# A nanobody against an NTF2 family protein: review of the interface

## The starting design

The starting design was a 122-residue nanobody (VHH) directed at a nuclear transport factor 2 family protein from Hyphomicrobiales, or possibly one domain of it. All structures here were modelled, and every statement about binding is a prediction drawn from those models, with nothing measured.

Target sequence: MIYEHGLIMAEGDFVMVHGRFSGNGRAAAFVAVDIVRLENGVLAEHWDVLQDEATQAGSASGLPMFGATFPA

Starting nanobody: QVQLVESGGGLVQAGGSLRLSCAASGRTISNIIMGWFRQAPGKERDIVAAIGSSNGYSYYADSVKGRFTISRDNAKNTVYLQMNSLKPEDTAVYYCNAWDFDPDTRRFSLSWGQGTQVTVSS

This is the structural model for those sequences.
């Protein structure tokens, strides 16, 4: 599985990373948000939310979920 | 295992500039998230900036936006923090860190440097 990361944000002890997982044998990649909480430099907690990456045909918004372009 | 060594800290007057370097070894950094944190006396270690792989997205804490720039040189396996318009409030030990993500287990592994002192005199 391959991980690409996009937007990185932080607030207080939390860091949030927008990312894409591919190469797992599925036709669609996952788009993810990973949220970690740091305590004094140590990773204390980790959550994620994943969704199948939409193609242009399947997109309600008309905008890519990750990056600038829709997947093929 | 990635090993990280920070350099470039020192004493500088307010309004001055420094460039911190973070040399990585044991692992290429081209596809991992790299960050700079800082710790002032009596305070917790706080995020300053982070940079994604290649020409990916960058994050800056509000207190440093417009003054600090994180960058990477993958050929040198090195991350930089250009610090301009320094203030006494920027005085801290600055730490480089690496966020190595294992996509198969979906776990982050955090690595830290030893830190470099930055002191900004008024």
């Amino acid at each position: 599985m391959i991980y690409e990361h996009g937007l990185i944000m932080a607030e207080g002890d939390f860091v949030m990373v927008h990312g894409r997982f591919s190469g797992n044998g599925r036709a669609a990649a996952f788009v993810a948000v990973d949220i970690v909480r740091l305590e004094n430099g140590v990773l204390a907690e980790h959550w994620d939310v994943l969704q199948d990456e939409a193609t242009q045909a399947g997109s309600a918004s008309g905008l890519p979920m990750f990056g600038a372009t829709f997947p093929a | 295992q990635v090993q990280l060594v920070e350099s470039g800290g020192g004493l500088v007057q307010a309004g001055g500039s420094l460039r911190l370097s973070c040399a990585a070894s044991g692992r290429t950094i081209s596809n991992i998230i790299m960050g700079w944190f800082r710790q002032a006396p009596g305070k917790e270690r706080d995020i300053v900036a982070a940079i994604g792989s290649s020409n990916g997205y960058s994050y800056y804490a509000d207190s440093v936006k417009g003054r600090f720039t994180i960058s990477r040189d993958n050929a040198k396996n090195t991350v930089y923090l250009q610090m301009n318009s320094l203030k006494p409030e920027d005085t801290a030990v600055y730490y480089c860190n690496a966020w190595d993500f294992d996509p198969d287990t979906r776990r982050f592994s955090l690595s830290w440097g030893q830190g470099t002192q930055v002191t900004v005199s008024s």

Residues are numbered sequentially along each chain, without an antibody numbering scheme.

The nanobody sat mainly on the target's strands. Its CDR2 followed the target stretch from H5 to A10, with S53 hydrogen bonding to H5, Y57 against G6 and L7, and A50 and Y59 meeting at I8. From CDR1, I33 reached the target's H5, I8 and V17.

CDR3 covered a largely hydrophobic surface. Its W99 lay on the target's V15, V36 and L38, F101 on Y3 and F21, F108 on D34, V36 and H46, and L110 on L43, while R106 formed salt bridges with D34 and D48. Framework residues F37, I47 and W112 touched the target's L38, A10 and G41, respectively, and E44 stood near the like-charged target residue D13.

Each mutant was built on the best design so far, called the baseline, and compared with it.

## CDR2 along the H5 to A10 stretch

The edit G52->S in CDR2 was predicted to strengthen binding. Glycine had only grazed the target's H5 and I8, whereas serine packed against H5 and G6 and hydrogen bonded to their backbone. The binder's S54 also gained a bond to the H5 backbone. A small hydroxyl side chain seemed well suited to the exposed backbone here, and this mutant became the baseline.

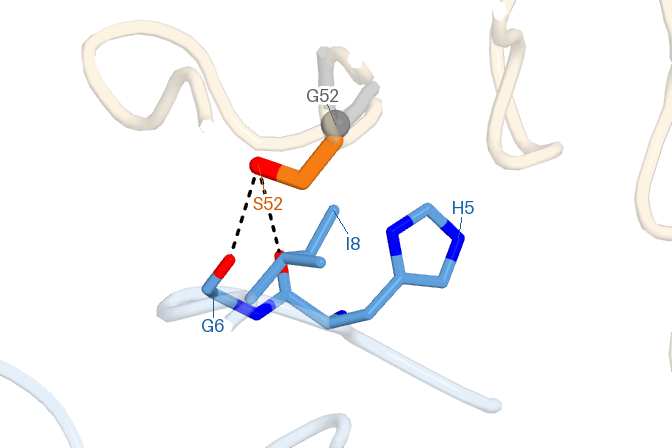
G52->S beside target residues H5, G6 and I8, with the old side chain in gray, the new one in orange and the target's residues in blue. Each close-up shows one of several predicted models, with close polar atoms joined by dashes; a bond that most other predictions lack is treated as absent in the text.

A50->E and Y59->E, made together in CDR2, scored far below the baseline. Both original residues had rested on the target's I8, and Y59 had also covered M9 and A10. The mutant could not be placed reliably on the target, so there were no new contacts to inspect. Burying carboxylates against a nonpolar patch was a likely cost, although neither edit was tested alone.

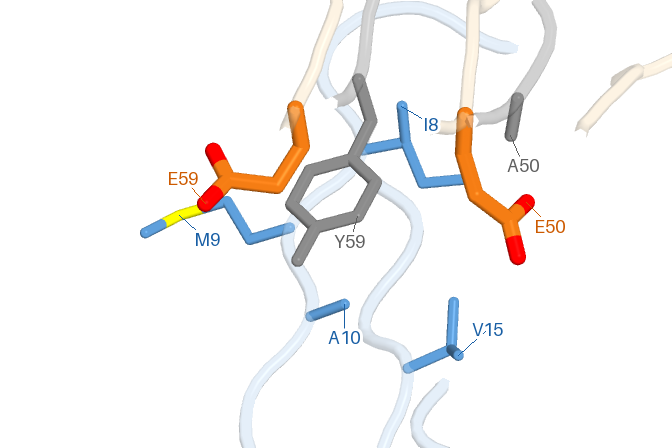
A50->E and Y59->E with target residues I8, M9, A10 and V15.

With N55->P, also in CDR2, predicted binding strengthened. Asparagine had made no consistent contact, and proline merely brushed the target's H5, G6 and F66, while the binder's S53 and S54 each lost a hydrogen bond to H5. The contacts did not explain the gain, though proline may have stiffened the loop in a useful shape. The edit was carried forward alongside S52.

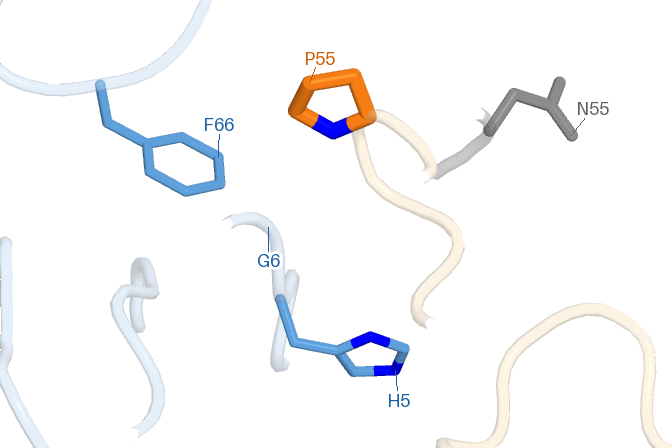
N55->P near target residues H5, G6 and F66, with the old binder laid onto the new pose.

## CDR3 and the residues near H5 and I8

L110->Y in CDR3 was predicted to weaken binding. Leucine had packed against the target's L43, but tyrosine settled on L38 instead. Elsewhere, the binder's W99 lost V15 and F108 lost V36, despite new contacts from F108 to F21 and R106 to M1. The larger ring appeared to disturb the neighboring hydrophobic packing.

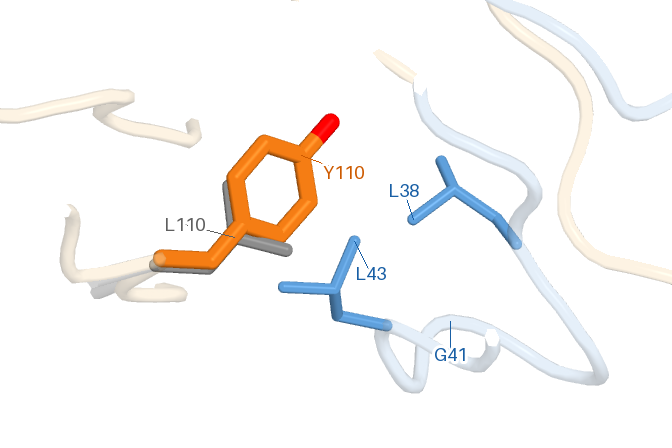
L110->Y with target residues L38, G41 and L43.

The CDR2 mutant I51->N also scored below the baseline. Both side chains made only glancing contact with the target's I8, and the sole loss was between the binder's S54 and the target's E4. That offered little explanation. Position 51 usually faces into a nanobody's core, so a polar amide may have supported the loop less well.

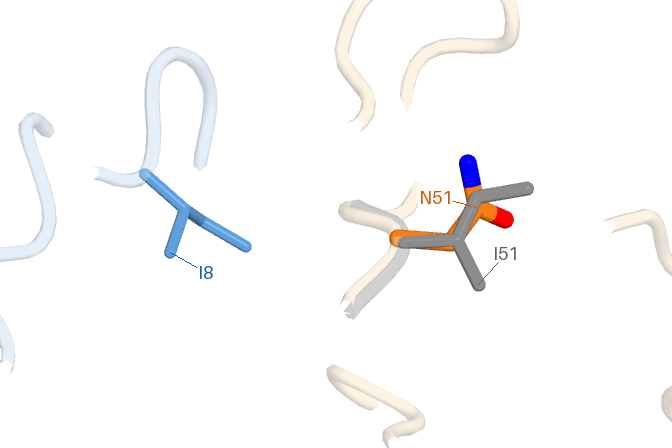
I51->N beside target residue I8.

Pairing N31->P in CDR1 with P103->R in CDR3 was predicted to weaken binding greatly. Arginine kept the contact with the target's M1 and added a salt bridge to D48. However, the backbone hydrogen bond from position 31 to the target's H5 disappeared, plausibly because proline lacks an amide hydrogen. The binder's S53 traded its backbone bond to H5 for a side-chain one, and S52 left I8. The new salt bridge was not enough to carry the pair, whose separate effects remained unknown.

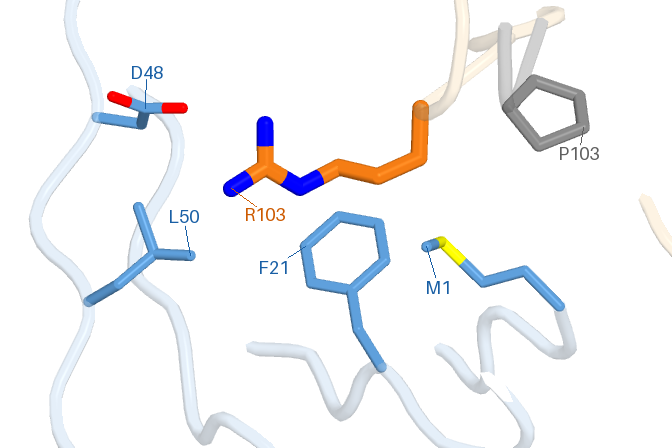
P103->R with target residues M1, F21, D48 and L50.

P103->F alone left predicted binding about level with the baseline. Proline had touched the target's M1, and phenylalanine extended across I2, Y3 and F21 as well. Meanwhile the binder's N31 lost its backbone bond to H5, and S52 stopped packing on G6 and I8. Gains at one end of the interface may have been offset at the other, and proline was retained.

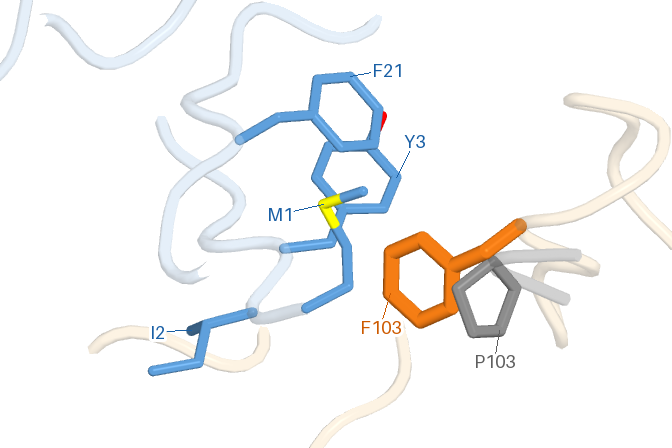
P103->F with target residues M1, I2, Y3 and F21.

The combination of I33->V in CDR1 and F101->I in CDR3 fell far below the baseline in score. The shorter valine still met the target's H5 but no longer reached V17. Isoleucine kept Y3 and F21 and also touched D34, while the backbone bonds from the binder's N31 and S53 to H5 were lost. Looser packing around H5 and V17 was one possible cause, but a branched residue at 101 could also have contributed.

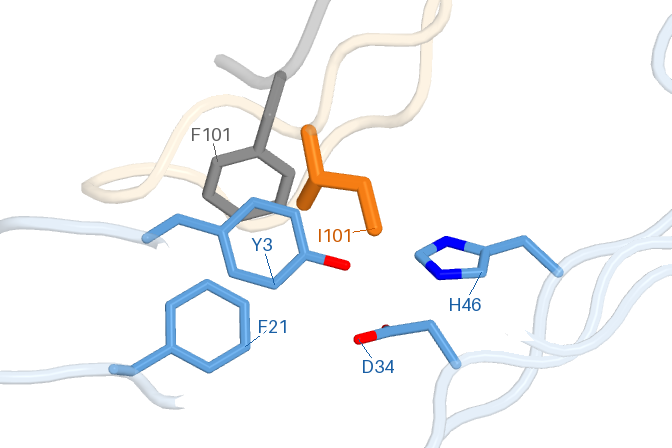
F101->I with target residues Y3, F21, D34 and H46.

## CDR1 and CDR2 on the N-terminal strands

S53->G in CDR2 was predicted to weaken binding. Glycine preserved the backbone hydrogen bond to the target's H5, but the adjacent S52 lost both its packing and its bond to G6. The effect therefore seemed indirect, perhaps because a more flexible loop held S52 less precisely.

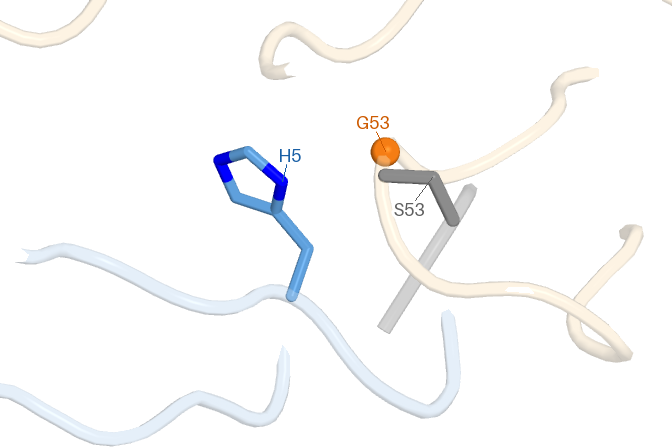
S53->G beside target residue H5.

For I33->Y in CDR1, the predicted loss of binding was large. Isoleucine had fitted against the target's H5 and V17, and with tyrosine no dependable bound arrangement emerged. As a single edit, this showed that position 33 was sensitive in its own right. The space probably could not accept an aromatic ring.

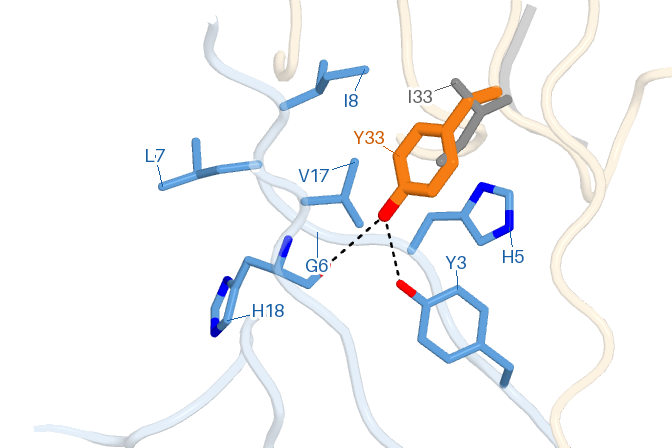
I33->Y with target residues including H5, I8 and V17.

A mutant carrying I33->A in CDR1 and P55->Q in CDR2 scored far below the baseline. Alanine, like valine, kept the target's H5 and lost V17. Glutamine packed on G6 and F66 more closely than proline had, yet the binder's N31 lost its bond to H5 and S52 lost its bond to G6. An underfilled site at 33 and the removal of the loop's proline were both plausible causes.

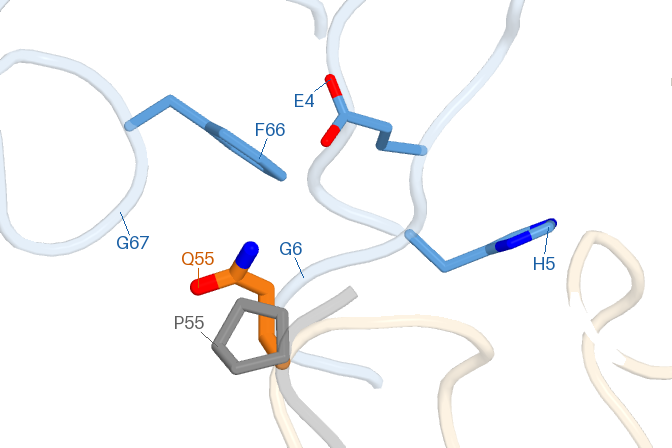
P55->Q with target residues including H5, G6 and F66.

Together, I33->L in CDR1 and S52->E in CDR2 were predicted to weaken binding sharply. The original pair had packed around the target's H5, with serine also bonding to the G6 backbone, and the mutant yielded no trustworthy model of the complex. Glutamate is long and charged, and cannot donate serine's hydrogen bond, while leucine branches differently from isoleucine. Either could have spoiled a close fit.

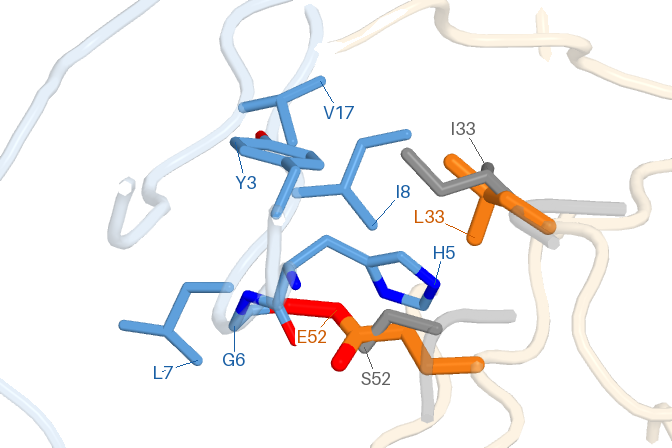
I33->L and S52->E with target residues including H5, G6, I8 and V17.

Y59->W in CDR2 scored below the baseline. Tryptophan covered the same target residues, I8, M9 and A10, but lacked tyrosine's hydrogen bond to the A10 backbone. This suggested that the hydroxyl was useful, or that the wider ring fitted less comfortably.

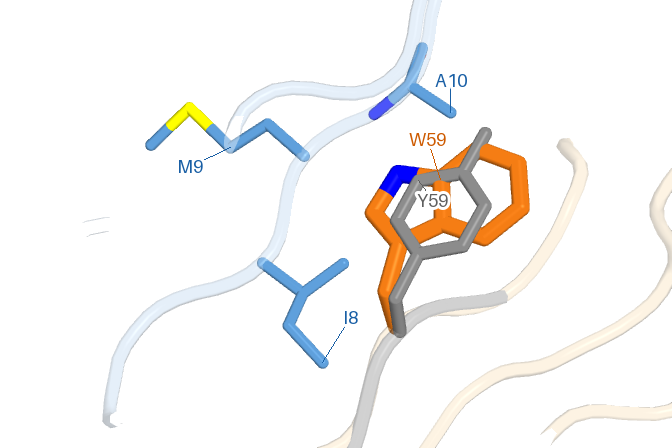
Y59->W with target residues I8, M9 and A10.

## The CDR3 face and the H5 contact

The CDR3 edits R106->W and F108->L together were predicted to weaken binding. Tryptophan lay on the target's F21 and L50 but gave up the salt bridge to D48. Leucine retained V36 and reached L43, while losing phenylalanine's contacts with Y3, D34 and H46. Lost charge pairing and reduced coverage could each have mattered, and the mutant did not separate them.

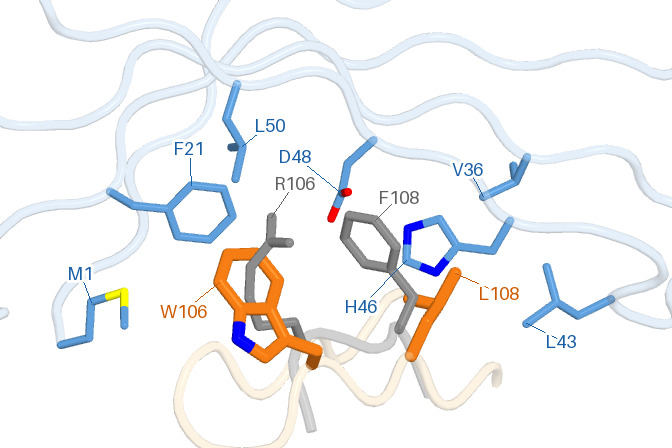
R106->W and F108->L with target residues including F21, V36, H46, D48 and L50.

With S53->D in CDR2, the score dropped below the baseline. Aspartate made only slight contact with the target's H5, and the backbone bonds to H5 from binder positions 53 and 54 were gone. S52 also lost I8. As with glycine, replacing this serine seemed to unsettle its neighbors in the loop.

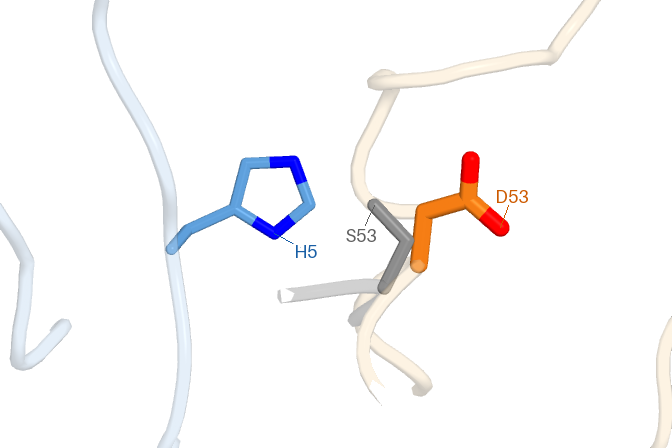
S53->D beside target residue H5.

L110->A in CDR3 brought a large drop in predicted binding. Alanine scarcely reached the target's L43, and the binder's F108 lost V36, just as it had with tyrosine at 110. Since both a larger and a smaller residue fared worse, leucine appeared to be the size that filled this spot while keeping F108 seated.

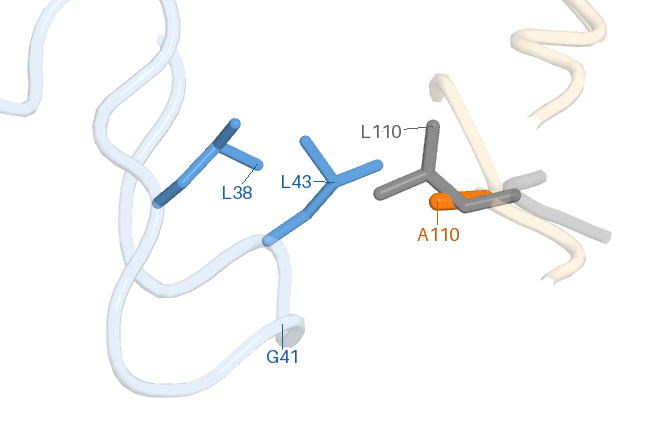
L110->A with target residues L38, G41 and L43.

W99->M and F101->M, made together in CDR3, were predicted to strengthen binding. M99 kept the target's V36 but gave up V15 and L38, and M101 preserved the contacts with Y3 and F21. Further along the loop, P103 gained I2 and F21, and D104 hydrogen bonded to the M1 backbone, although S54 in CDR2 lost its backbone bond to H5. Flexible methionines may have let CDR3 settle closer to the target's N-terminus. Neither edit could be credited alone, and both entered the baseline.

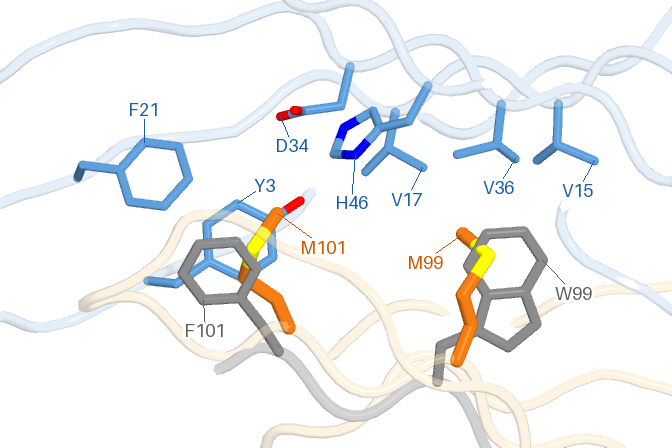
W99->M and F101->M with target residues including Y3, V15, F21 and V36.

## The resulting design

The best design overall carried G52->S, N55->P, W99->M and F101->M. It scored far above the starting design, and its predicted interface was of moderate confidence.

Final nanobody: QVQLVESGGGLVQAGGSLRLSCAASGRTISNIIMGWFRQAPGKERDIVAAISSSPGYSYYADSVKGRFTISRDNAKNTVYLQMNSLKPEDTAVYYCNAMDMDPDTRRFSLSWGQGTQVTVSS

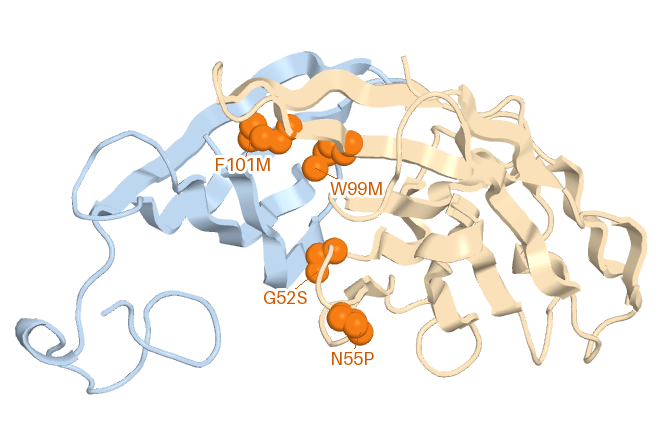
The whole final complex, with the target in pale blue, the binder in pale orange and the side chains that differ from the start as orange spheres.

## What this target wants from a binder

Along the target's H5 to A10 stretch, the predictions favored small polar residues close to the backbone: serine at binder positions 52 and 53, with proline at 55 and isoleucine at 51 probably shaping the loop. Tyrosine at 59 was preferred to tryptophan over I8, M9 and A10. Isoleucine at 33, against H5 and V17, looked worth preserving, since every mutant that replaced it scored far lower, though only tyrosine was tested alone.

On the CDR3 side, the predictions favored hydrophobic fit over bulk. Leucine at 110 suited the target's L43, and methionines at 99 and 101 worked as a pair over V36, Y3 and F21. They also favored keeping R106, paired with the target's D48, together with F108 across V36 and H46. Position 103 accepted phenylalanine without predicted benefit.

The models argued against aromatic bulk at 33 or 110, alanine at 110, and glycine at 53. With less certainty, because most such edits came in pairs, they also disfavored proline at 31 and acidic side chains at the CDR2 positions facing the target's H5 to A10 stretch.